The target is a YkgJ family cysteine cluster protein from Chloroflexota.

Target sequence: MGYIKDGLTPEAASSICIDRCRAQCCRGPLLLSLSEEEKLTFDRKANDMNRPLRTIPFARSWIVKFEDHQGDCCPMLDMESMKCLIYDDRPIQCKEFPSRPIKGCEISCD

Starting binder sequence: GSLSASEFIDELLRVMQEALPDDLAEEMLGRLMNVISSSDFDAFLRRLREKAPSEDAERVINFFRENPDGERIMREQAYNQHR

Co-folded model of the target and the binder:
């Protein structure tokens, strides 16, 4: 689990992210690293939802560049609701977010 | 720098994968994706010099020298994710 303030459940942190930060962690020129298992899940989910997905092989991982996708956003972000379409199946990088204390982030430890 | 941030990332990935063995390349990219300060970037450089042969480390370091905006690009990527 990431650096979430004491007393916040993952659900409460997600609600704050949607309502106050507008899913900033899924928007902009960001990189997401996927393991082989996570890449297979992404491929399956993207195909099931008919959403374009581009990945770049790197060593034993695959990199998703948000800038390669519509809106410079994570391909799994629903731009209408600002919710992750695969929230329960998020890769470890997203599950461990924030990976460090973030000054100014409402869900982050100080 | 003449490269866009996206082009810089593409070239960085190529240079690192060519210069470093897979396990080290993954570790080093992970560090770069978490650079939010200049001290984080300095730690990345120190780890790279520690773990890679000089020639291989210098290929990656020279790429950053040739692309002086590179540290800023990595900080902005990580900062935006952690905002």
């Amino acid at each position: 689990m990431g650096y979430i303030k004491d007393g916040l459940t993952p659900e409460a942190a997600s609600s704050i992210c949607i309502d106050r930060c507008r899913a900033q962690c899924c928007r902009g020129p960001l990189l997401l690293s996927l393991s082989e298992e996570e890449k297979l899940t992404f491929d399956r989910k993207a195909n099931d939802m008919n959403r374009p997905l581009r990945t770049i092989p790197f060593a034993r991982s695959w990199i998703v560049k948000f800038e390669d996708h519509q809106g410079d956003c994570c391909p799994m972000l629903d731009m209408e609701s600002m919710k992750c379409l695969i929230y329960d199946d998020r890769p470890i990088q997203c599950k461990e977010f924030p990976s460090r204390p973030i000054k100014g982030c409402e869900i982050s430890c100080d | 720098g003449s490269l866009s941030a996206s082009e810089f990332i593409d070239e960085l990935l190529r240079v690192m994968q060519e210069a470093l063995p897979d396990d080290l390349a993954e570790e080093m990219l992970g560090r770069l994706m978490n650079v939010i300060s200049s001290s984080d970037f300095d730690a990345f450089l120190r780890r790279l010099r520690e773990k890679a042969p000089s020639e291989d480390a210098e290929r990656v370091i020279n790429f950053f020298r040739e692309n002086p905006d590179g540290e800023r690009i990595m900080r902005e990527q990580a900062y935006n994710q952690h905002r």

All structures and binding outcomes here are computed predictions, and none has been measured in an experiment.

## Variant 1: positions 26 and 40

What happens with leucine in place of the binder's Glu26 and glutamate in place of its Asp40? Glu26 hydrogen-bonds to target Arg60 and Ser61, and Asp40 forms a salt bridge with target Arg100.

Prediction: Binding is greatly reduced, and the starting design remains the running best. No reliable bound structure emerges, so contacts cannot explain the drop or assign it to either swap.

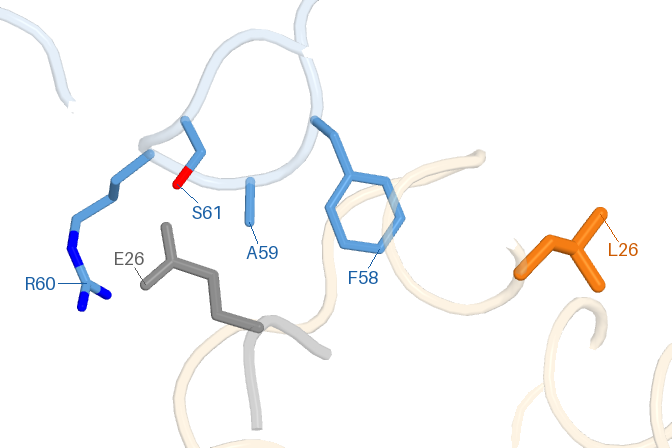
Leucine in place of Glu26, overlaid on the earlier pose, with the old side chain gray, the new one orange and target Phe58, Ala59, Arg60 and Ser61 blue. Here and below, any dashes link polar atoms that lie close in one sampled model; the text follows the consensus of the predictions, so the two can differ.

## Variant 2: positions 6, 22 and 83

How does the binder fare with glutamate in place of both Ser6 and Asp22, and histidine in place of Arg83? On the target, Ser6 hydrogen-bonds to Lys65, Asp22 rests against Ala59, and Arg83 grazes Gln24.

Prediction: Binding is reduced. Glu22 gains a salt bridge to target Arg60, but Glu6 loses the Lys65 bonds and sits near target Asp68, where like charges probably repel.

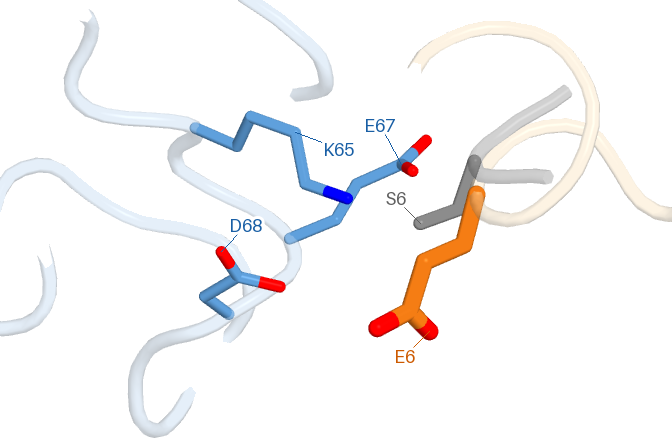
Glutamate in place of Ser6, near target Lys65, Glu67 and Asp68.

## Variant 3: positions 25, 36 and 77

What comes of phenylalanine in place of Ala25, glutamate in place of Ile36 and tyrosine in place of Gln77? Ala25 touches target Phe58, Ile36 touches target Arg100, and Gln77 hydrogen-bonds to the target backbone at Pro29 and Leu30.

Prediction: Binding is sharply reduced, and the binder's placement becomes uncertain. Crowding by the new rings is possible, but there are no dependable contacts to confirm it.

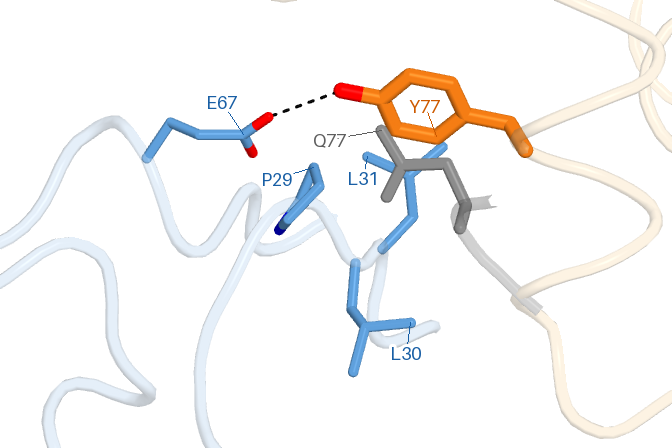
Tyrosine in place of Gln77, with target Pro29, Leu30 and Leu31.

## Variant 4: positions 17 and 25

What about histidine in place of Gln17 and lysine in place of Ala25? Both old residues touch target Phe58, and Gln17 hydrogen-bonds to the backbone of target Ala59.

Prediction: This pair reduces binding. Both new residues reach Phe58, but the backbone bond disappears, as does the salt bridge from binder Asp23 to target Arg60. The long lysine may nudge the binder's second helix off this target loop.

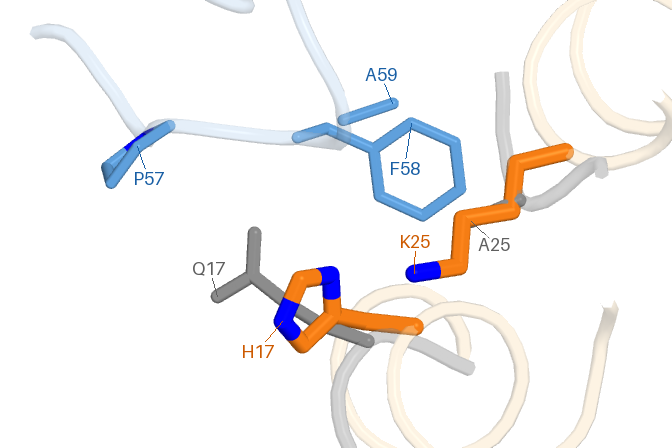
Histidine in place of Gln17 and lysine in place of Ala25, beside target Phe58 and Ala59.

## Variant 5: positions 5 and 81

What follows from histidine in place of Ala5 and tryptophan in place of Gln81? Ala5, in the first helix, hardly reaches target Glu67, while Gln81, in the binder's tail, lies against target Phe97.

Prediction: Binding is improved, and this becomes the running best. His5 touches target Pro29 and hydrogen-bonds to Glu67, while Trp81 spreads across target Cys25, Leu30, Gln93 and Phe97. Both larger residues seem to cover unused surface, and either could supply the gain.

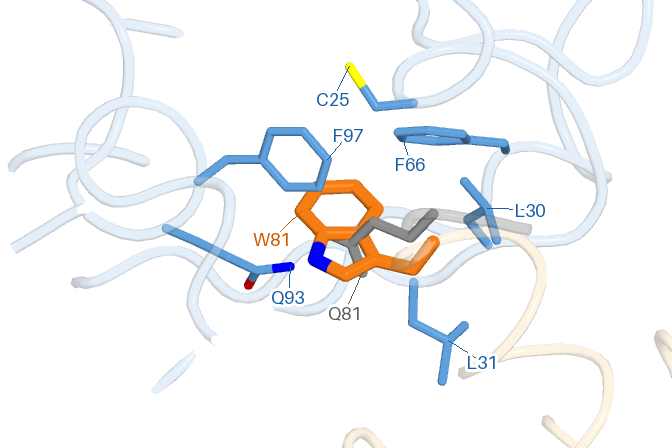
Tryptophan in place of Gln81, among target Cys25, Leu30, Gln93 and Phe97.

## Variant 6: positions 13, 23 and 26

What is the effect of valine in place of Leu13, glycine in place of Asp23 and glutamine in place of Glu26? Leu13 sits on target Ile56, Phe58 and Ile63. Both acids engage target Arg60, and Glu26 also bonds to target Ser61.

Prediction: Binding is reduced. Val13 reaches only Phe58, Gly23 has no lasting contact, and Gln26 merely skims the target loop. Thinner hydrophobic contact and lost polar bonds may both contribute.

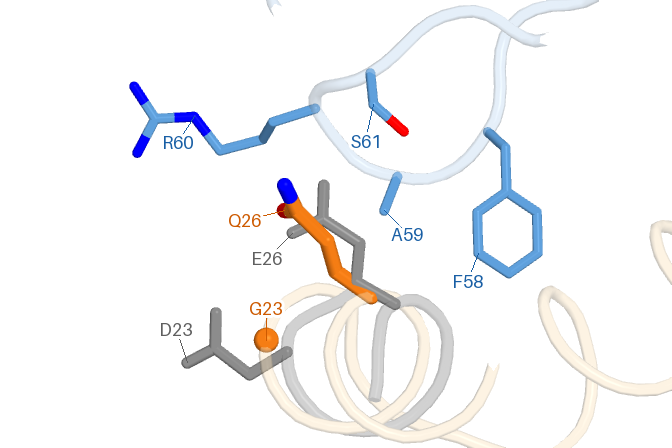
Glutamine in place of Glu26 and glycine in place of Asp23, near target Arg60 and Ser61.

## Variant 7: positions 25 and 40

How does binding respond to tyrosine in place of Ala25 and arginine in place of Asp40? Ala25 lies against target Phe58, and Asp40 pairs with target Arg100.

Prediction: It is greatly reduced, with no trustworthy bound structure. Arginine could repel Arg100, and position 25 may lack room, since the variants with phenylalanine or lysine there also lose ground.

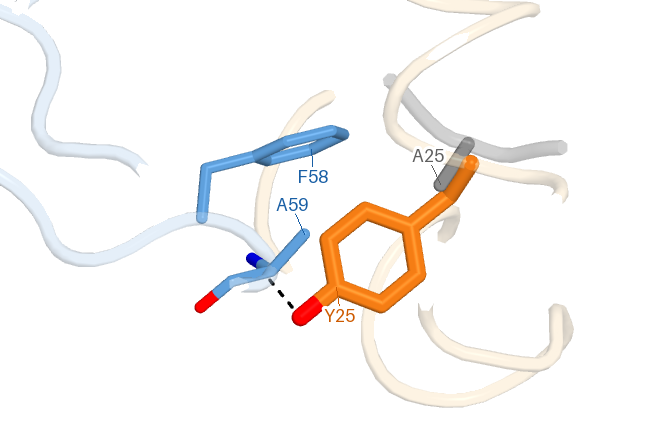
Tyrosine in place of Ala25, with target Phe58 and Ala59.

## Variant 8: positions 40, 81 and 83

What happens with glutamate in place of Asp40, phenylalanine in place of Trp81 and leucine in place of Arg83? Asp40 pairs with target Arg100, Trp81 covers the patch around target Phe97, and Arg83 brushes target Gln24.

Prediction: Binding is improved, and all three swaps carry forward. Glu40 keeps the salt bridge, Phe81 settles against target Gln24 and Ile102, and Leu83 makes no stable contact. The smaller ring may suit this neighbouring patch, though its effect is not isolated.

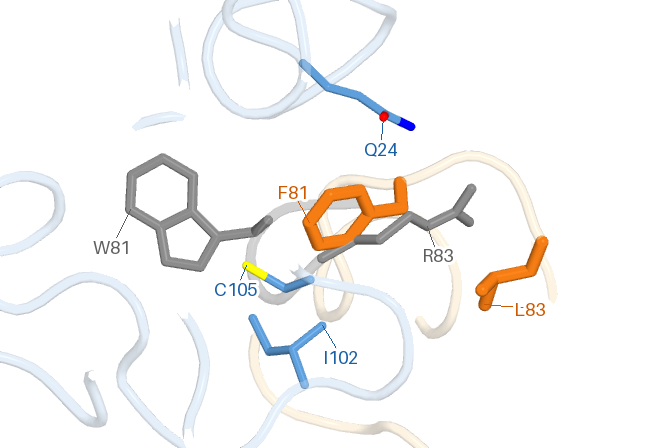
Phenylalanine in place of Trp81 and leucine in place of Arg83, with the old binder overlaid on the new pose, near target Gln24, Ile102 and Cys105.

## Variant 9: positions 10 and 13

What about asparagine in place of Asp10 and phenylalanine in place of Leu13? Asp10 forms a salt bridge with target Lys65, and Leu13 contacts target Ile56, Phe58 and Ile63.

Prediction: The variant shows reduced binding. Asn10 hydrogen-bonds to Lys65 without the attraction of opposite charges, and Phe13 misses Ile56. A flat ring may fit this patch less well than leucine does.

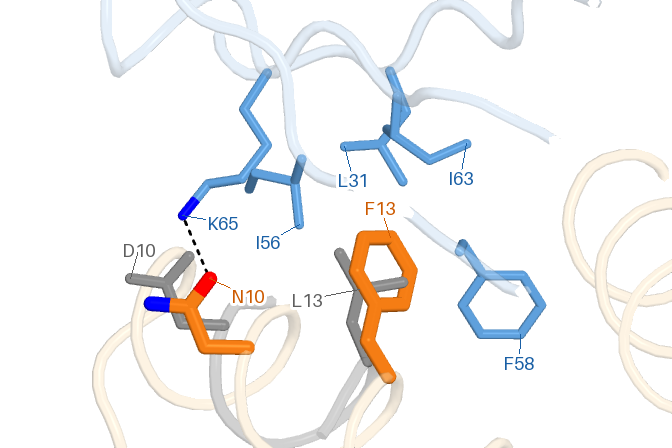
Phenylalanine in place of Leu13 and asparagine in place of Asp10, with target Ile56, Phe58, Ile63 and Lys65.

## Variant 10: positions 13 and 81

What comes of histidine in place of Leu13 and tryptophan in place of Phe81? Leu13 occupies the hydrophobic patch around target Phe58, and Phe81 touches target Gln24 and Ile102.

Prediction: Binding is reduced by a wide margin. His13 loses target Ile56, while Trp81 shifts to target Gln93 and Phe97. Since an earlier running best accommodates tryptophan, the likelier cause is polar histidine on a nonpolar surface.

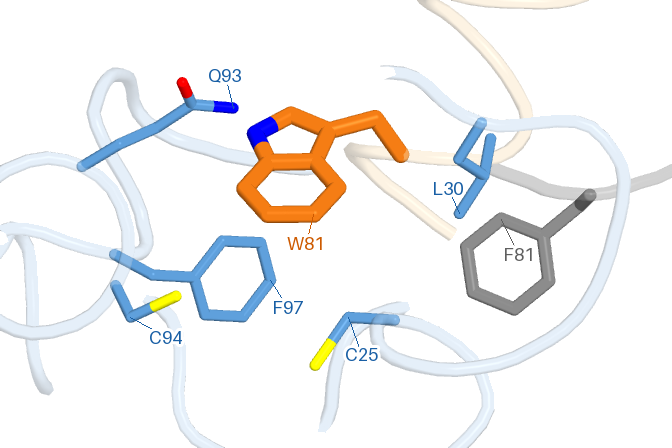
Tryptophan in place of Phe81, with the old binder overlaid on the new pose, near target Gln93 and Phe97.

## Variant 11: positions 26 and 81

How does the binder fare with leucine in place of Glu26 and histidine in place of Phe81? Glu26 here forms a salt bridge with target Arg60 and bonds to target Ser61, while Phe81 meets target Gln24 and Ile102.

Prediction: Binding is essentially unchanged, and neither swap is kept. Leu26 leans on target Phe58 and Ala59, and His81 on target Leu30. New nonpolar contact may offset the lost bonds. This variant contains both Leu26 and Glu40, so their poor showing in variant 1 apparently depends on the surrounding sequence.

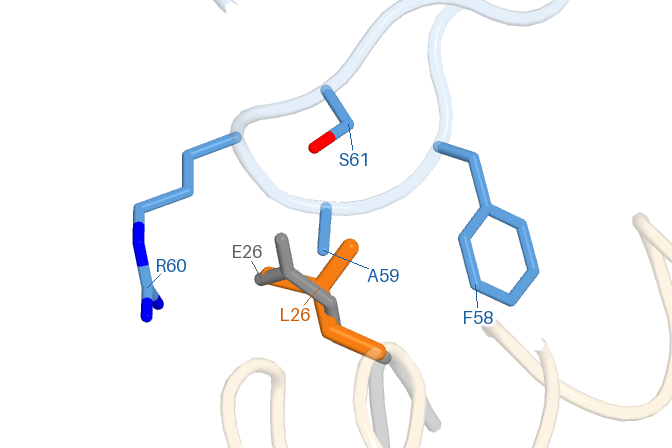
Leucine in place of Glu26, beside target Phe58, Ala59, Arg60 and Ser61.

## Variant 12: positions 9 and 36

What follows from valine in place of Ile9 and glycine in place of Ile36? Ile9 contacts target Leu31 and Lys65, and Ile36, in a binder loop, rests on target Arg100.

Prediction: Binding is improved, giving a new running best. Val9 keeps the same partners, and Gly36 scarcely meets Arg100. Elsewhere, binder Tyr79 now reaches Arg100, binder Met33 reaches target Ser33, and binder His5 bonds to the backbone of target Pro29, though binder Gln77 leaves target Leu30. Trimming one or both side chains may let the binder seat more closely.

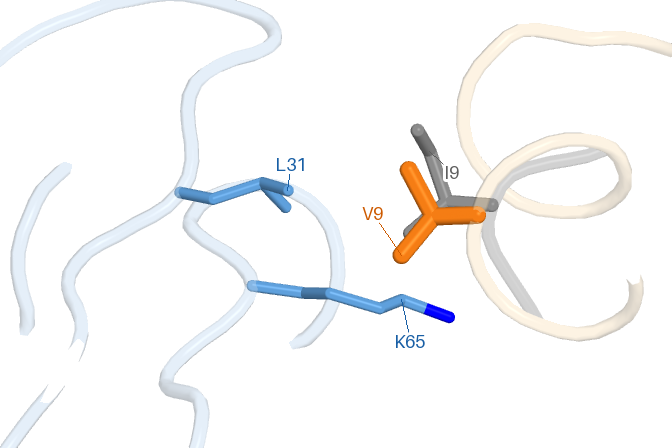
Valine in place of Ile9, against target Leu31 and Lys65.

## Variant 13: positions 10, 40 and 80

What is the effect of lysine in place of both Asp10 and Asn80, with valine in place of Glu40? Asp10 pairs with target Lys65 and Glu40 with target Arg100. Asn80 hydrogen-bonds to the target's Gln93 and Cys25 backbone, and touches its Phe97.

Prediction: Together they reduce binding. Both salt bridges vanish, and Lys80 touches only target Leu30. The positively charged target residues probably prefer acidic partners, although the lost Asn80 bonds could matter too.

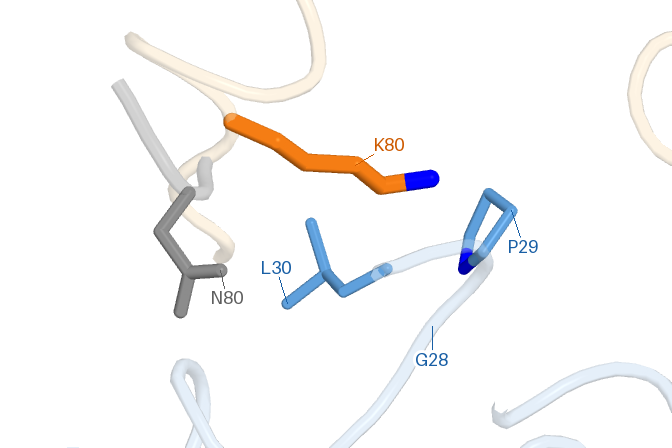
Lysine in place of Asn80, with the old binder overlaid on the new pose, near target Gly28, Pro29 and Leu30.

## Variant 14: positions 5, 9 and 81

What happens with arginine in place of His5, isoleucine in place of Val9 and glutamine in place of Phe81? His5 bonds to target Pro29 and Glu67, and Val9 touches target Leu31 and Lys65. Phe81 now nestles among target Gln24, Ile102, Gly104 and Cys105.

Prediction: Binding is reduced. Arg5 forms a salt bridge with Glu67 and Ile9 keeps the same partners, but Gln81 finds no lasting contact. Losing the ring's packing is a plausible part of the cost.

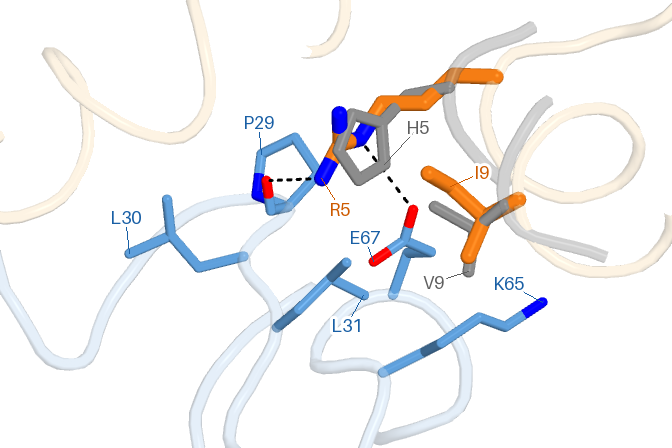
Arginine in place of His5 and isoleucine in place of Val9, with target Pro29, Leu31, Lys65 and Glu67.

## Variant 15: positions 5 and 17

What about arginine in place of His5 with alanine in place of Gln17? His5 bonds to target Pro29 and Glu67, while Gln17 touches target Phe58 and bonds to the backbone of target Ala59.

Prediction: The result is reduced binding. Arg5 still touches Pro29 and Ala17 still touches Phe58, but neither hydrogen-bonds to the target, which likely loosens the first helix's hold.

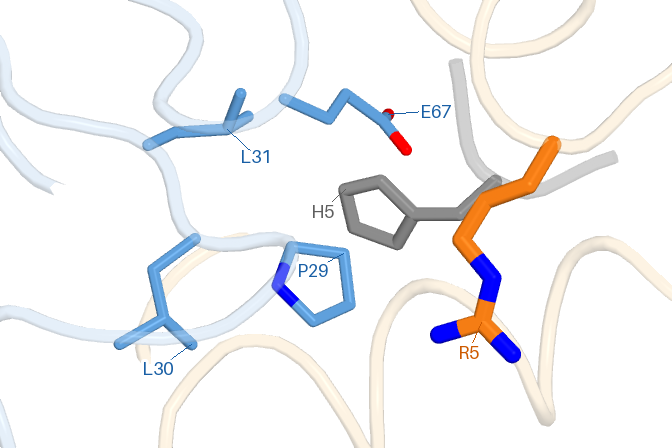
Arginine in place of His5, near target Pro29 and Glu67.

## Variant 16: positions 13, 21 and 81

What comes of isoleucine in place of Leu13, serine in place of Pro21 and tyrosine in place of Phe81? Leu13 contacts target Ile56, Phe58 and Ile63, Pro21 has no regular target partner, and Phe81 sits by target Ile102.

Prediction: Binding is reduced. Ile13 keeps leucine's partners and Ser21 stays unengaged. Tyr81 leaves Ile102 to lie on target Gln24, Cys25, Leu30 and Phe97, while binder Asn80 loses Cys25 and Phe97. The added hydroxyl may be rearranging the tail.

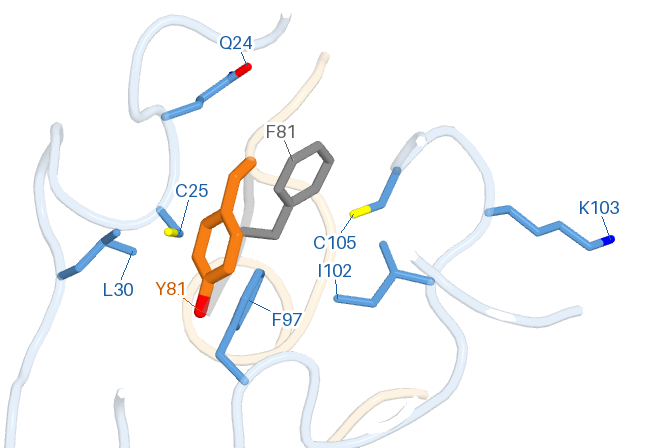
Tyrosine in place of Phe81, among target Gln24, Cys25, Leu30, Phe97 and Ile102.

## Variant 17: positions 5 and 81

How does binding respond to arginine in place of His5 and histidine in place of Phe81? His5 bonds to target Pro29 and Glu67, and Phe81 fills the site by target Ile102 and Cys105.

Prediction: It is reduced. Arg5 touches the same partners without hydrogen-bonding, and His81 contacts only Pro29. Since variant 11 tolerates His81, arginine may be the larger burden, though the backgrounds differ.

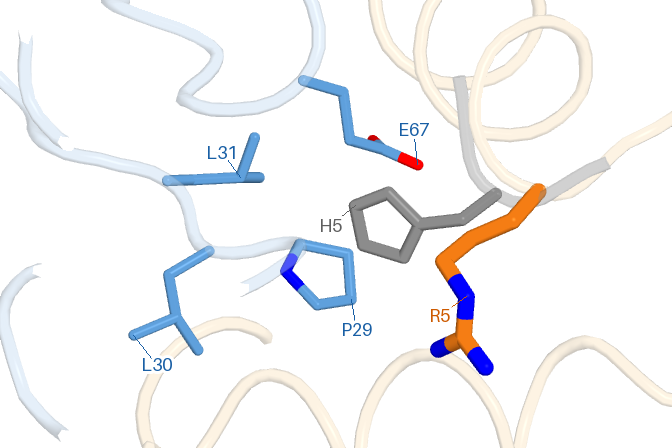
Arginine in place of His5, beside target Pro29, Leu30, Leu31 and Glu67.

## Variant 18: positions 5 and 83

What follows from arginine in place of both His5 and Leu83? His5 bonds to target Glu67 and the backbone of target Pro29, while Leu83 only grazes target Gln24.

Prediction: Binding is reduced despite a salt bridge from Arg5 to Glu67. The Pro29 bond is lost, and Arg83 just brushes target Lys103. Every Arg5 variant also loses the bond from binder Asn80 to target Cys25, suggesting that this long side chain disturbs the tail's seating.

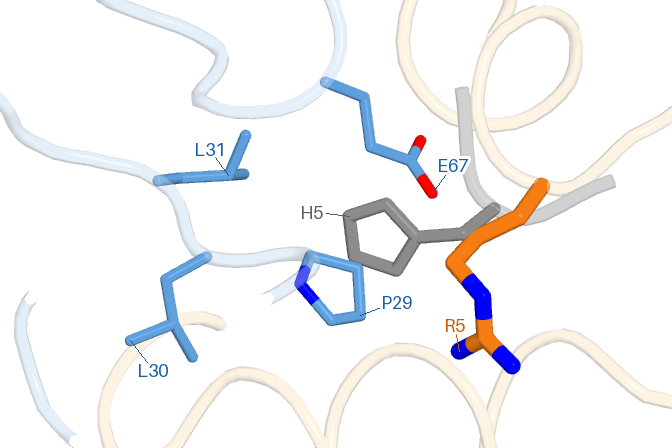
Arginine in place of His5, with target Pro29 and Glu67.

## Variant 19: positions 13 and 36

What is the effect of isoleucine in place of Leu13 and aspartate in place of Gly36? Leu13 lies on target Ile56, Phe58 and Ile63, and Gly36 hardly meets target Arg100.

Prediction: Binding is reduced, although Ile13 keeps those partners and Asp36 gains a salt bridge to Arg100. Binder His5 and Ser6 lose backbone-mediated bonds with target Pro29 and Glu67, and binder Met33 leaves target Ser33. Either swap may shift the binder enough to outweigh the new charge pair.

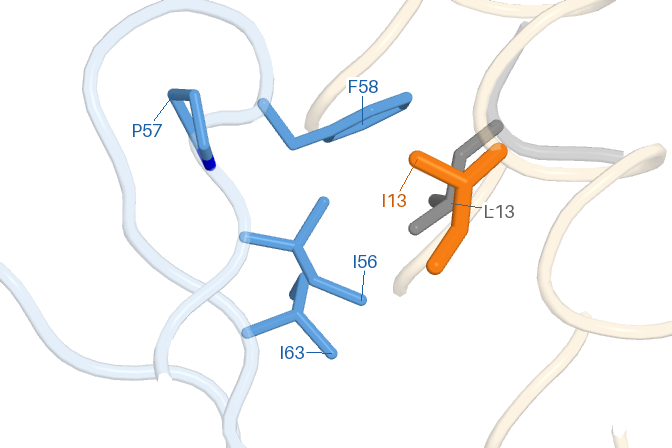
Isoleucine in place of Leu13, against target Ile56, Phe58 and Ile63.

## The overall best design

Variant 12 is the overall best, with predicted binding greatly improved over the start and a confidently modelled interface. It carries forward His5, Val9, Gly36, Glu40, Phe81 and Leu83.

Final binder sequence: GSLSHSEFVDELLRVMQEALPDDLAEEMLGRLMNVGSSSEFDAFLRRLREKAPSEDAERVINFFRENPDGERIMREQAYNFHL

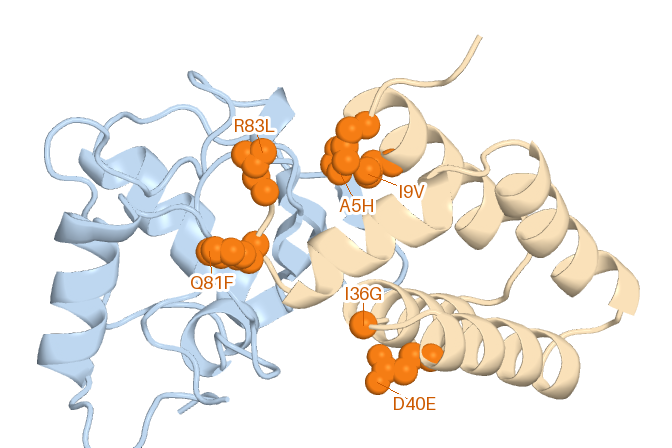
The whole final complex, with the target pale blue, the binder pale orange and the side chains that differ from the start as orange spheres.

## What does this target want from a binder?

The predictions favor a hydrophobic centre with polar partners around it, though the swaps come in groups and individual preferences remain inferences. Binder Leu13, Met16, Ala25 and Leu29 gather around target Phe58, with leucine preferred at 13 and a small side chain at 25. Binder Val9 and Met33 cover target Leu31.

Around that centre, they favor acids at binder positions 10, 23 and 40, facing target Lys65, Arg60 and Arg100. Hydrogen bonds come from binder His5 and Ser6 near target Glu67, binder Gln17 at target Ala59, and binder Asn80 at target Cys25 and Gln93. Binder Glu26 bonds to target Arg60 and Ser61, although leucine is tolerated there in one setting. Phenylalanine at binder position 81 suits the site by target Ile102, and glycine at 36 does well together with valine at 9.

In the binder, the predictions argue against bulk at 25, shorter, branched-at-the-base, polar or aromatic replacements for Leu13, arginine at 5, an acid at 6, and loss of negative charge at 10 or 40. They also disfavor adding a salt bridge at the expense of existing hydrogen bonds and packing.